Designing a nanobody against a DUF6855 domain-containing protein

The starting design is a 118-residue nanobody that meets its target, a bacterial DUF6855 domain-containing protein, with all three CDR loops.

Target sequence: MIQKLYTPSKRKTFHFGFSLDDEFITITTEKGYEHQYLKRALEDLYLWLWEEKQGGWVFLGSTGEENTPQPETVEAWARAKENPIGGFYGITAGRKGRFSSYIPSILEFQGFAEIENKSQNIRMRALSA

Starting nanobody: QVQLVESGGGLVQAGGSLRLSCVVSGSTFSVFMSGWYRQAPGKQRELVAAIVGDRVLKYVDSVKGRFTISKDNAKKTVYLQMNSLKPEDTADYFCNLILQRYGRTDVWGQGTQVTVSS

Predicted structure:
């Protein structure tokens, strides 16, 4: 039903679960804030990392929805008009950003991606399925 | 539990066609990846084709242009259309699902044999 994970930085934890209709990922932070992201983000992010980035390393670039993420990061992709849904995967008003604080950890937990946290610039890559 | 049942294998002459089906039964959560693998005698199992979400992820080079993977979510079935079959396609063909049940769970069928005679 729910699972506890560390953020990619390892500084915080969160819980995640899937909605009953299997359309959303629900994130609950340590402080009790909820974020929701489209569940399809897991497939779409994996496909982008594997096909467009050819399994190469991509920086996460996590930031709030009010800030412009660095180009070529997971955060930038997760809100780009060119992504598969044409915008933010996050759907909670005021909390649509920070996709790359949570979704990468879920993919890593599931064995589809690897996160490297050796510096202040955290990055990830897709693993072969 | 989730079970996969493959069908559609058999003996076919070179140049012929077969369509493999993999019917998914039981309770399922999200399916992340669907795939067909094959294993010839004395060889390691190799990925033939895969779908992630609704997108074809890849085909092994030796089958590109000849095989097509597809799925029908309503029928809970994954297909492999195999055209222009060659003797080197002879193998046991296995359906695989990768499920997202918090972690990763791989489910395999028991296989269906394809034999291509020259």
């Amino acid at each position: 039903m729910i699972q506890k994970l560390y953020t990619p930085s390892k500084r915080k934890t969160f819980h995640f679960g899937f909605s009953l209709d299997d359309e959303f990922i629900t994130i609950t932070t340590e402080k009790g804030y909820e974020h929701q992201y489209l569940k399809r983000a897991l497939e779409d992010l994996y496909l982008w990392l594997w096909e467009e980035k050819q399994g190469g390393w991509v920086f996460l670039g996590s930031t709030g929805e009010e800030n412009t993420p660095q180009p070529e990061t997971v955060e930038a992709w997760a809100r780009a008009k060119e992504n598969p849904i044409g915008g933010f995967y996050g759907i909670t008003a005021g909390r649509k950003g920070r996709f790359s604080s949570y979704i990468p950890s879920i993919l890593e937990f599931q064995g589809f991606a690897e996160i490297e946290n050796k510096s202040q610039n955290i990055r990830m890559r897709a693993l072969s399925a | 539990q989730v079970q996969l049942v493959e069908s559609g294998g058999g003996l076919v002459q070179a140049g012929g066609s077969l369509r493999l089906s993999c019917v998914v039964s039981g309770s399922t959560f999200s399916v992340f990846m669907s795939g067909w693998y094959r294993q010839a005698p004395g060889k390691q199992r190799e990925l033939v084709a895969a779908i992630v979400g609704d997108r074809v992820l890849k085909y092994v080079d030796s089958v590109k242009g000849r095989f097509t993977i597809s799925k029908d979510n309503a029928k809970k079935t994954v297909y492999l259309q195999m055209n222009s079959l060659k003797p080197e396609d002879t193998a046991d063909y296995f359906c695989n699902l990768i499920l997202q049940r918090y972690g990763r769970t791989d489910v395999w069928g028991q296989g269906t044999q394809v034999t291509v005679s020259s």

All structures and changes in binding here are predictions, not measurements. Numbering is sequential along each chain, and residues belong to the nanobody unless marked as the target's.

In CDR1, Ser30 hydrogen-bonds to target Asp22 and Lys39, while Phe32 rests against target Leu42, Glu43, Tyr46 and Phe112. CDR2 lines the target helix bearing Tyr46, Leu47 and Trp50, and CDR3 reaches target Gln110, Phe112 and the N-terminus. Each design is built from, and compared with, the best so far, called the parent.

1. F32Y with Y102K is predicted to weaken binding greatly. The swaps add a hydroxyl to a packed CDR1 ring and put a charge where Tyr102 meets target Met1 and Phe16. Either could disturb nonpolar packing, but no reliable pose emerges to show which.

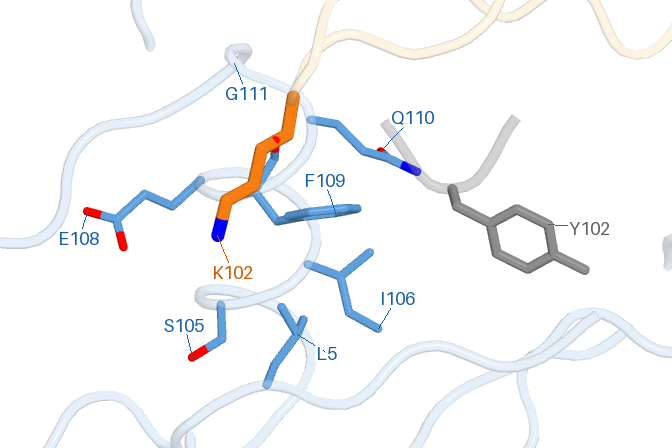
Y102K laid onto the parent's pose near target Phe109 and Gln110, with the old side chain gray, the new orange and the target blue. Only one of the repeated predictions is pictured each time, with dashes for its possible hydrogen bonds; the text counts only contacts that most of the models share.

2. Variant L57P, Y102V, G103R is modelled as a poorer binder. Pro57 loses hold of target Tyr46 and Trp50, and Val102 gives up the hydrogen bonds to target Met1 and Gln110. New contacts, including a bond from Arg103 to the backbone of target Phe109, apparently do not compensate.

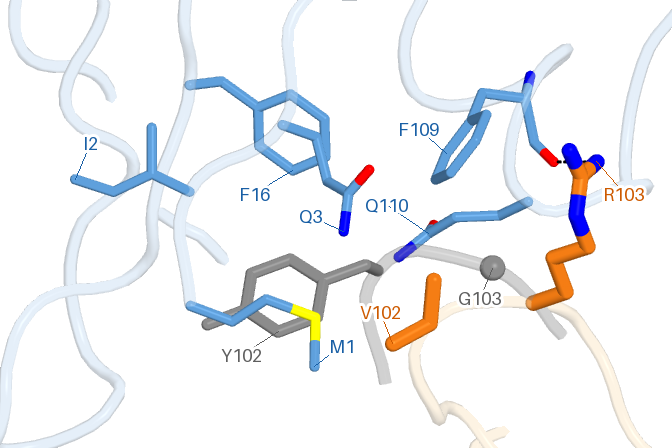
Y102V and G103R beside target Met1, Phe16, Phe109 and Gln110.

3. Predicted affinity for L57W, Y102R, G103P is lower. Trp57 reaches target Leu47, Trp50 and Glu51, but Arg102 leaves target Met1 and Phe16 for Phe109, and Gln100 loses its bond to target Gln110. The CDR3 losses may outweigh the gains.

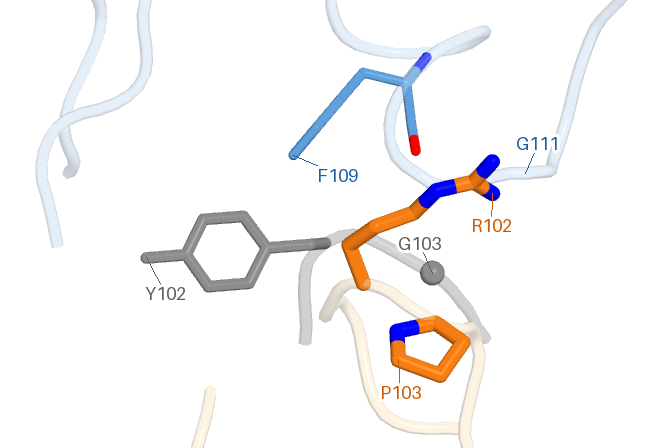
Y102R and G103P near target Phe109 and Gly111, with the parent laid onto the new pose.

4. The pair F32Y, I98K is computed to underperform the parent by far. Both original side chains touch target Phe112, where a hydroxyl or a charge could be costly to bury. The variant's placement is too uncertain to confirm this.

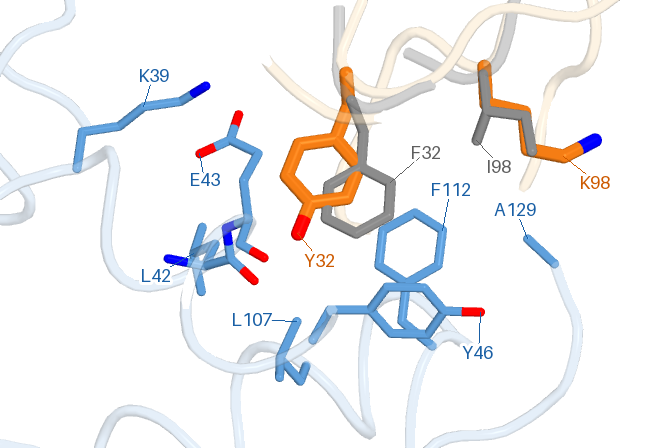
F32Y and I98K laid onto the parent's pose near target Tyr46 and Phe112.

5. The S30G, F32L variant is expected to bind far less tightly than the parent, and finds no dependable pose. Glycine lacks the hydroxyl that serine offers target Asp22 and Lys39. Leucine stays nonpolar but may fit less well than a flat ring beside target Tyr46 and Phe112.

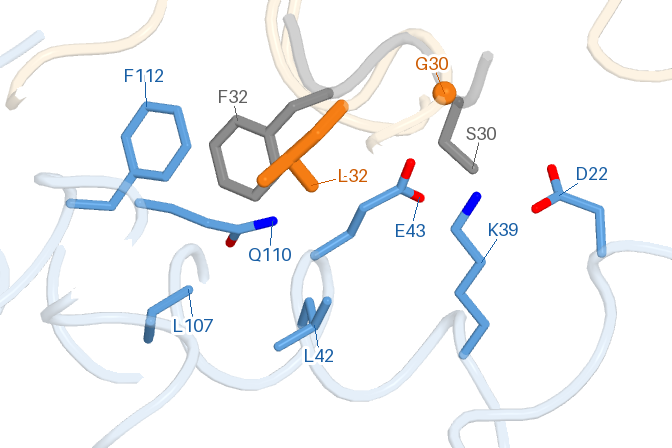
S30G and F32L beside target Asp22, Lys39, Leu42 and Phe112.

6. Following F32L, V56L and G103P, predicted binding is far worse, with no clear pose. Val56 and Gly103 only graze the target in the parent, so suspicion falls on losing the Phe32 ring, although proline could also distort CDR3.

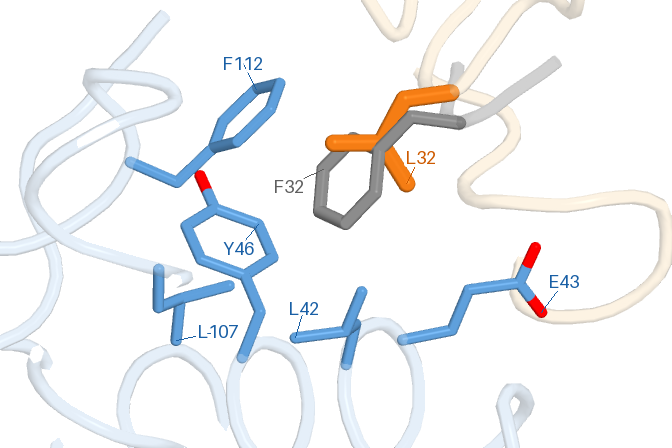
F32L among target Leu42, Glu43, Tyr46 and Phe112.

7. V52F with R104H sharply weakens computed binding and leaves the pose unresolved. Val52 lies against target Glu43, Tyr46 and Leu47, where phenylalanine may be too bulky. Histidine may also lack the reach of Arg104 toward target Gln110 and Phe112.

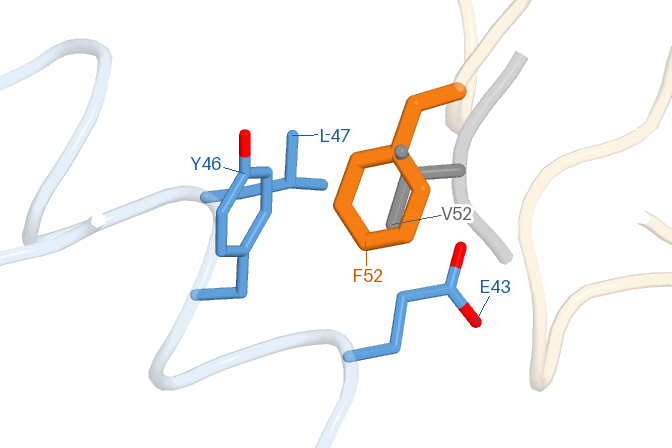
V52F beside target Glu43, Tyr46 and Leu47.

8. Variant V52Y, R55K behaves in the model as a severely compromised binder, without a trustworthy pose. Lysine keeps the charge of Arg55, which leans on target Leu47, so crowding from another ring at position 52 seems the likelier cause.

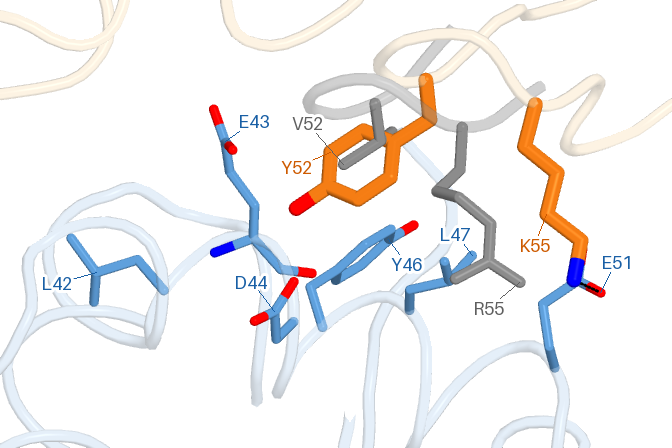
V52Y and R55K near target Glu43, Tyr46, Leu47 and Glu51.

9. Predicted affinity for F32M, G53H, L57S is much lower. The swaps remove the Phe32 ring, add bulk near target Glu43 and shrink the side chain covering target Tyr46 and Trp50. No settled pose helps to separate these effects.

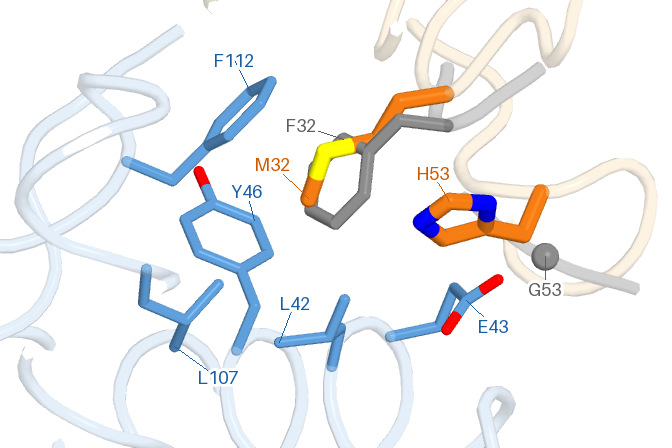
F32M and G53H near target Glu43, Tyr46 and Phe112.

10. The set S30L, R55S, L57V falls far behind the parent in predicted binding and cannot be placed reliably. Leucine cannot make the side-chain hydrogen bonds of Ser30, and shorter residues at 55 and 57 probably cover less of the target helix.

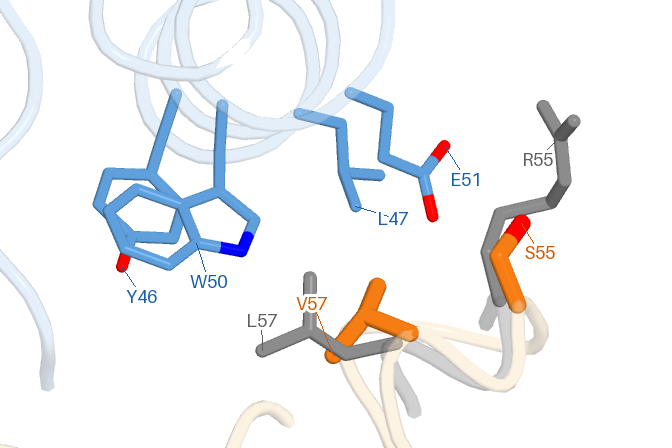
R55S and L57V laid onto the parent's pose near target Tyr46, Leu47 and Trp50.

11. The V31T, M33I, S34T variant is expected to hold the target far less tightly, and its pose is uncertain. In the parent, Val31 brushes target Glu43, Met33 touches target Ala129 and Ser34 makes no lasting contact. These sparse contacts do not explain so large a drop.

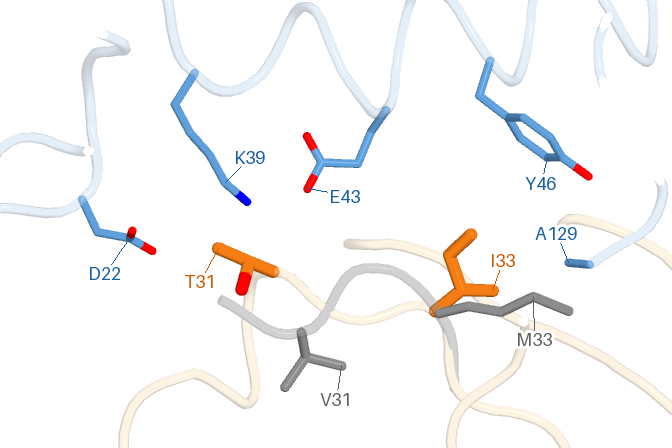
V31T and M33I laid onto the parent's pose near target Glu43, Tyr46 and Ala129.

12. Following S30N, L57V and R104S, modelled binding is much worse, with no firm placement. The swaps alter the partner of target Asp22 and Lys39 and shorten side chains that meet target Trp50 and Phe112, so several losses may add up.

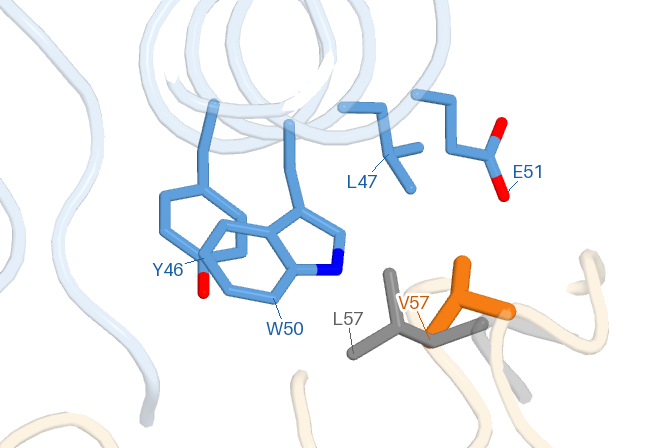
L57V laid onto the parent's pose beside target Tyr46 and Trp50.

13. Q100H with Y102L is predicted to improve binding. Leu102 loses tyrosine's bond to the backbone of target Met1, but keeps its own backbone bond to target Gln110 and extends its packing from target Met1 and Phe16 to Ile2, Gly17 and Phe18. This largely nonpolar patch plausibly suits leucine. His100 trades a hydrogen bond to target Lys39 for one to target Glu43, and may also contribute. Both swaps carry forward.

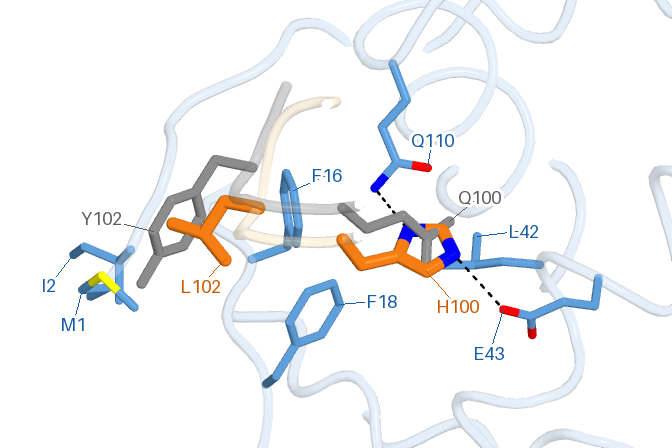
Q100H and Y102L near target Ile2, Phe16, Phe18, Glu43 and Gln110.

14. Variant L57Y, I98V, H100Q is modelled as an improved binder. Like leucine, Tyr57 covers target Tyr46 and Trp50, and it adds hydrogen bonds to target Tyr46 and the backbone of target Ala129. These could explain the gain, though no design isolates them. Val98 still touches target Phe112, and the restored Gln100 bonds to target Gln110 but not Glu43. This becomes the parent.

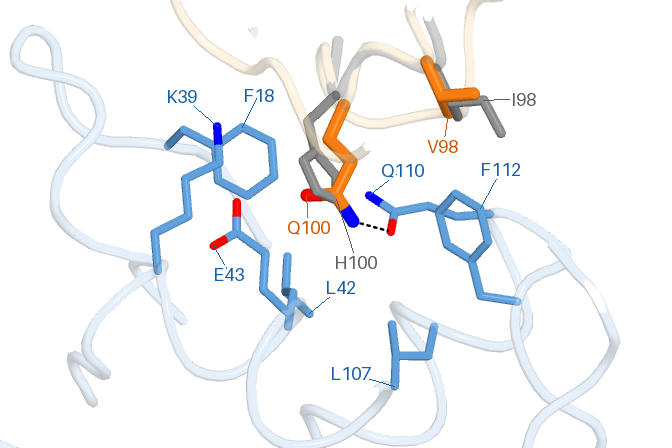
I98V and H100Q beside target Leu42, Gln110 and Phe112.

15. Predicted affinity for S30G, V52I is higher. Gly30 loses serine's side-chain bonds but keeps a backbone bond to target Asp22, and neighboring Phe29 gains contact with target Leu20. Ile52 meets target Glu43, Tyr46 and Leu47 as valine does, perhaps filling the space better without the bulk of a ring. Either swap could be responsible, and both are kept.

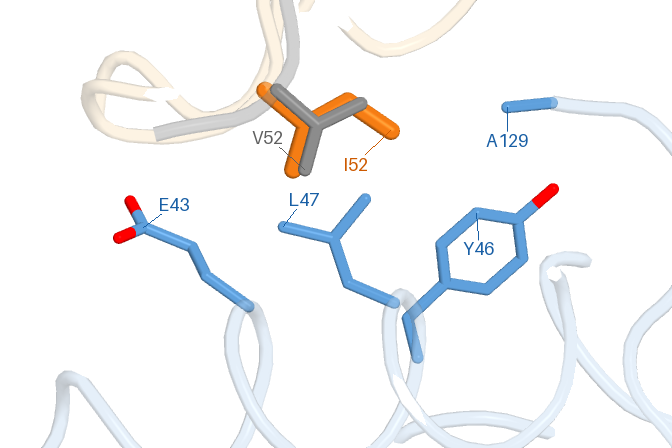
V52I beside target Glu43, Tyr46 and Leu47.

This last design is the best overall. It carries S30G, V52I, L57Y, I98V and Y102L, has a confidently modelled interface and is predicted to bind far better than the start.

Final nanobody: QVQLVESGGGLVQAGGSLRLSCVVSGSTFGVFMSGWYRQAPGKQRELVAAIIGDRVYKYVDSVKGRFTISKDNAKKTVYLQMNSLKPEDTADYFCNLVLQRLGRTDVWGQGTQVTVSS

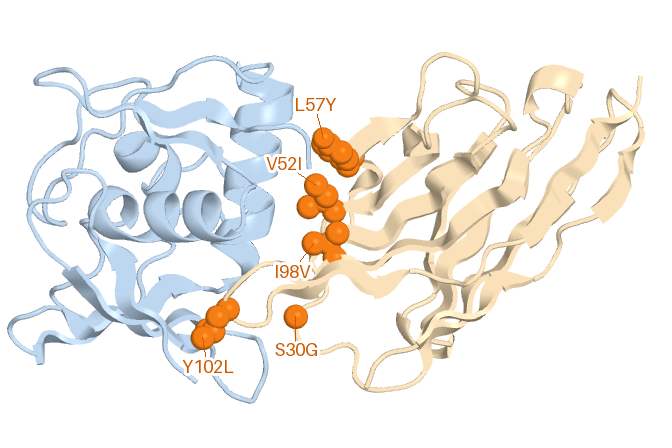
The final complex, with the target pale blue, the nanobody pale orange and side chains that differ from the start as orange spheres.

Along the target helix, the predictions favor phenylalanine at nanobody position 32, a branched aliphatic such as isoleucine at 52, and tyrosine at 57 to combine packing with hydrogen bonds. In CDR3 they favor a nonpolar residue at 98 against target Phe112, a hydrogen-bonding partner for target Gln110 at 100, leucine at 102 for the target's N-terminal patch, and arginine retained at 104. Position 30 can hold target Asp22 through its backbone alone.

The predictions argue against replacing Phe32, putting rings at 52, shrinking 57 or 104, and placing positive charge at 98 or 102. Each of these changes appears only alongside other swaps, so these cautions are inferences.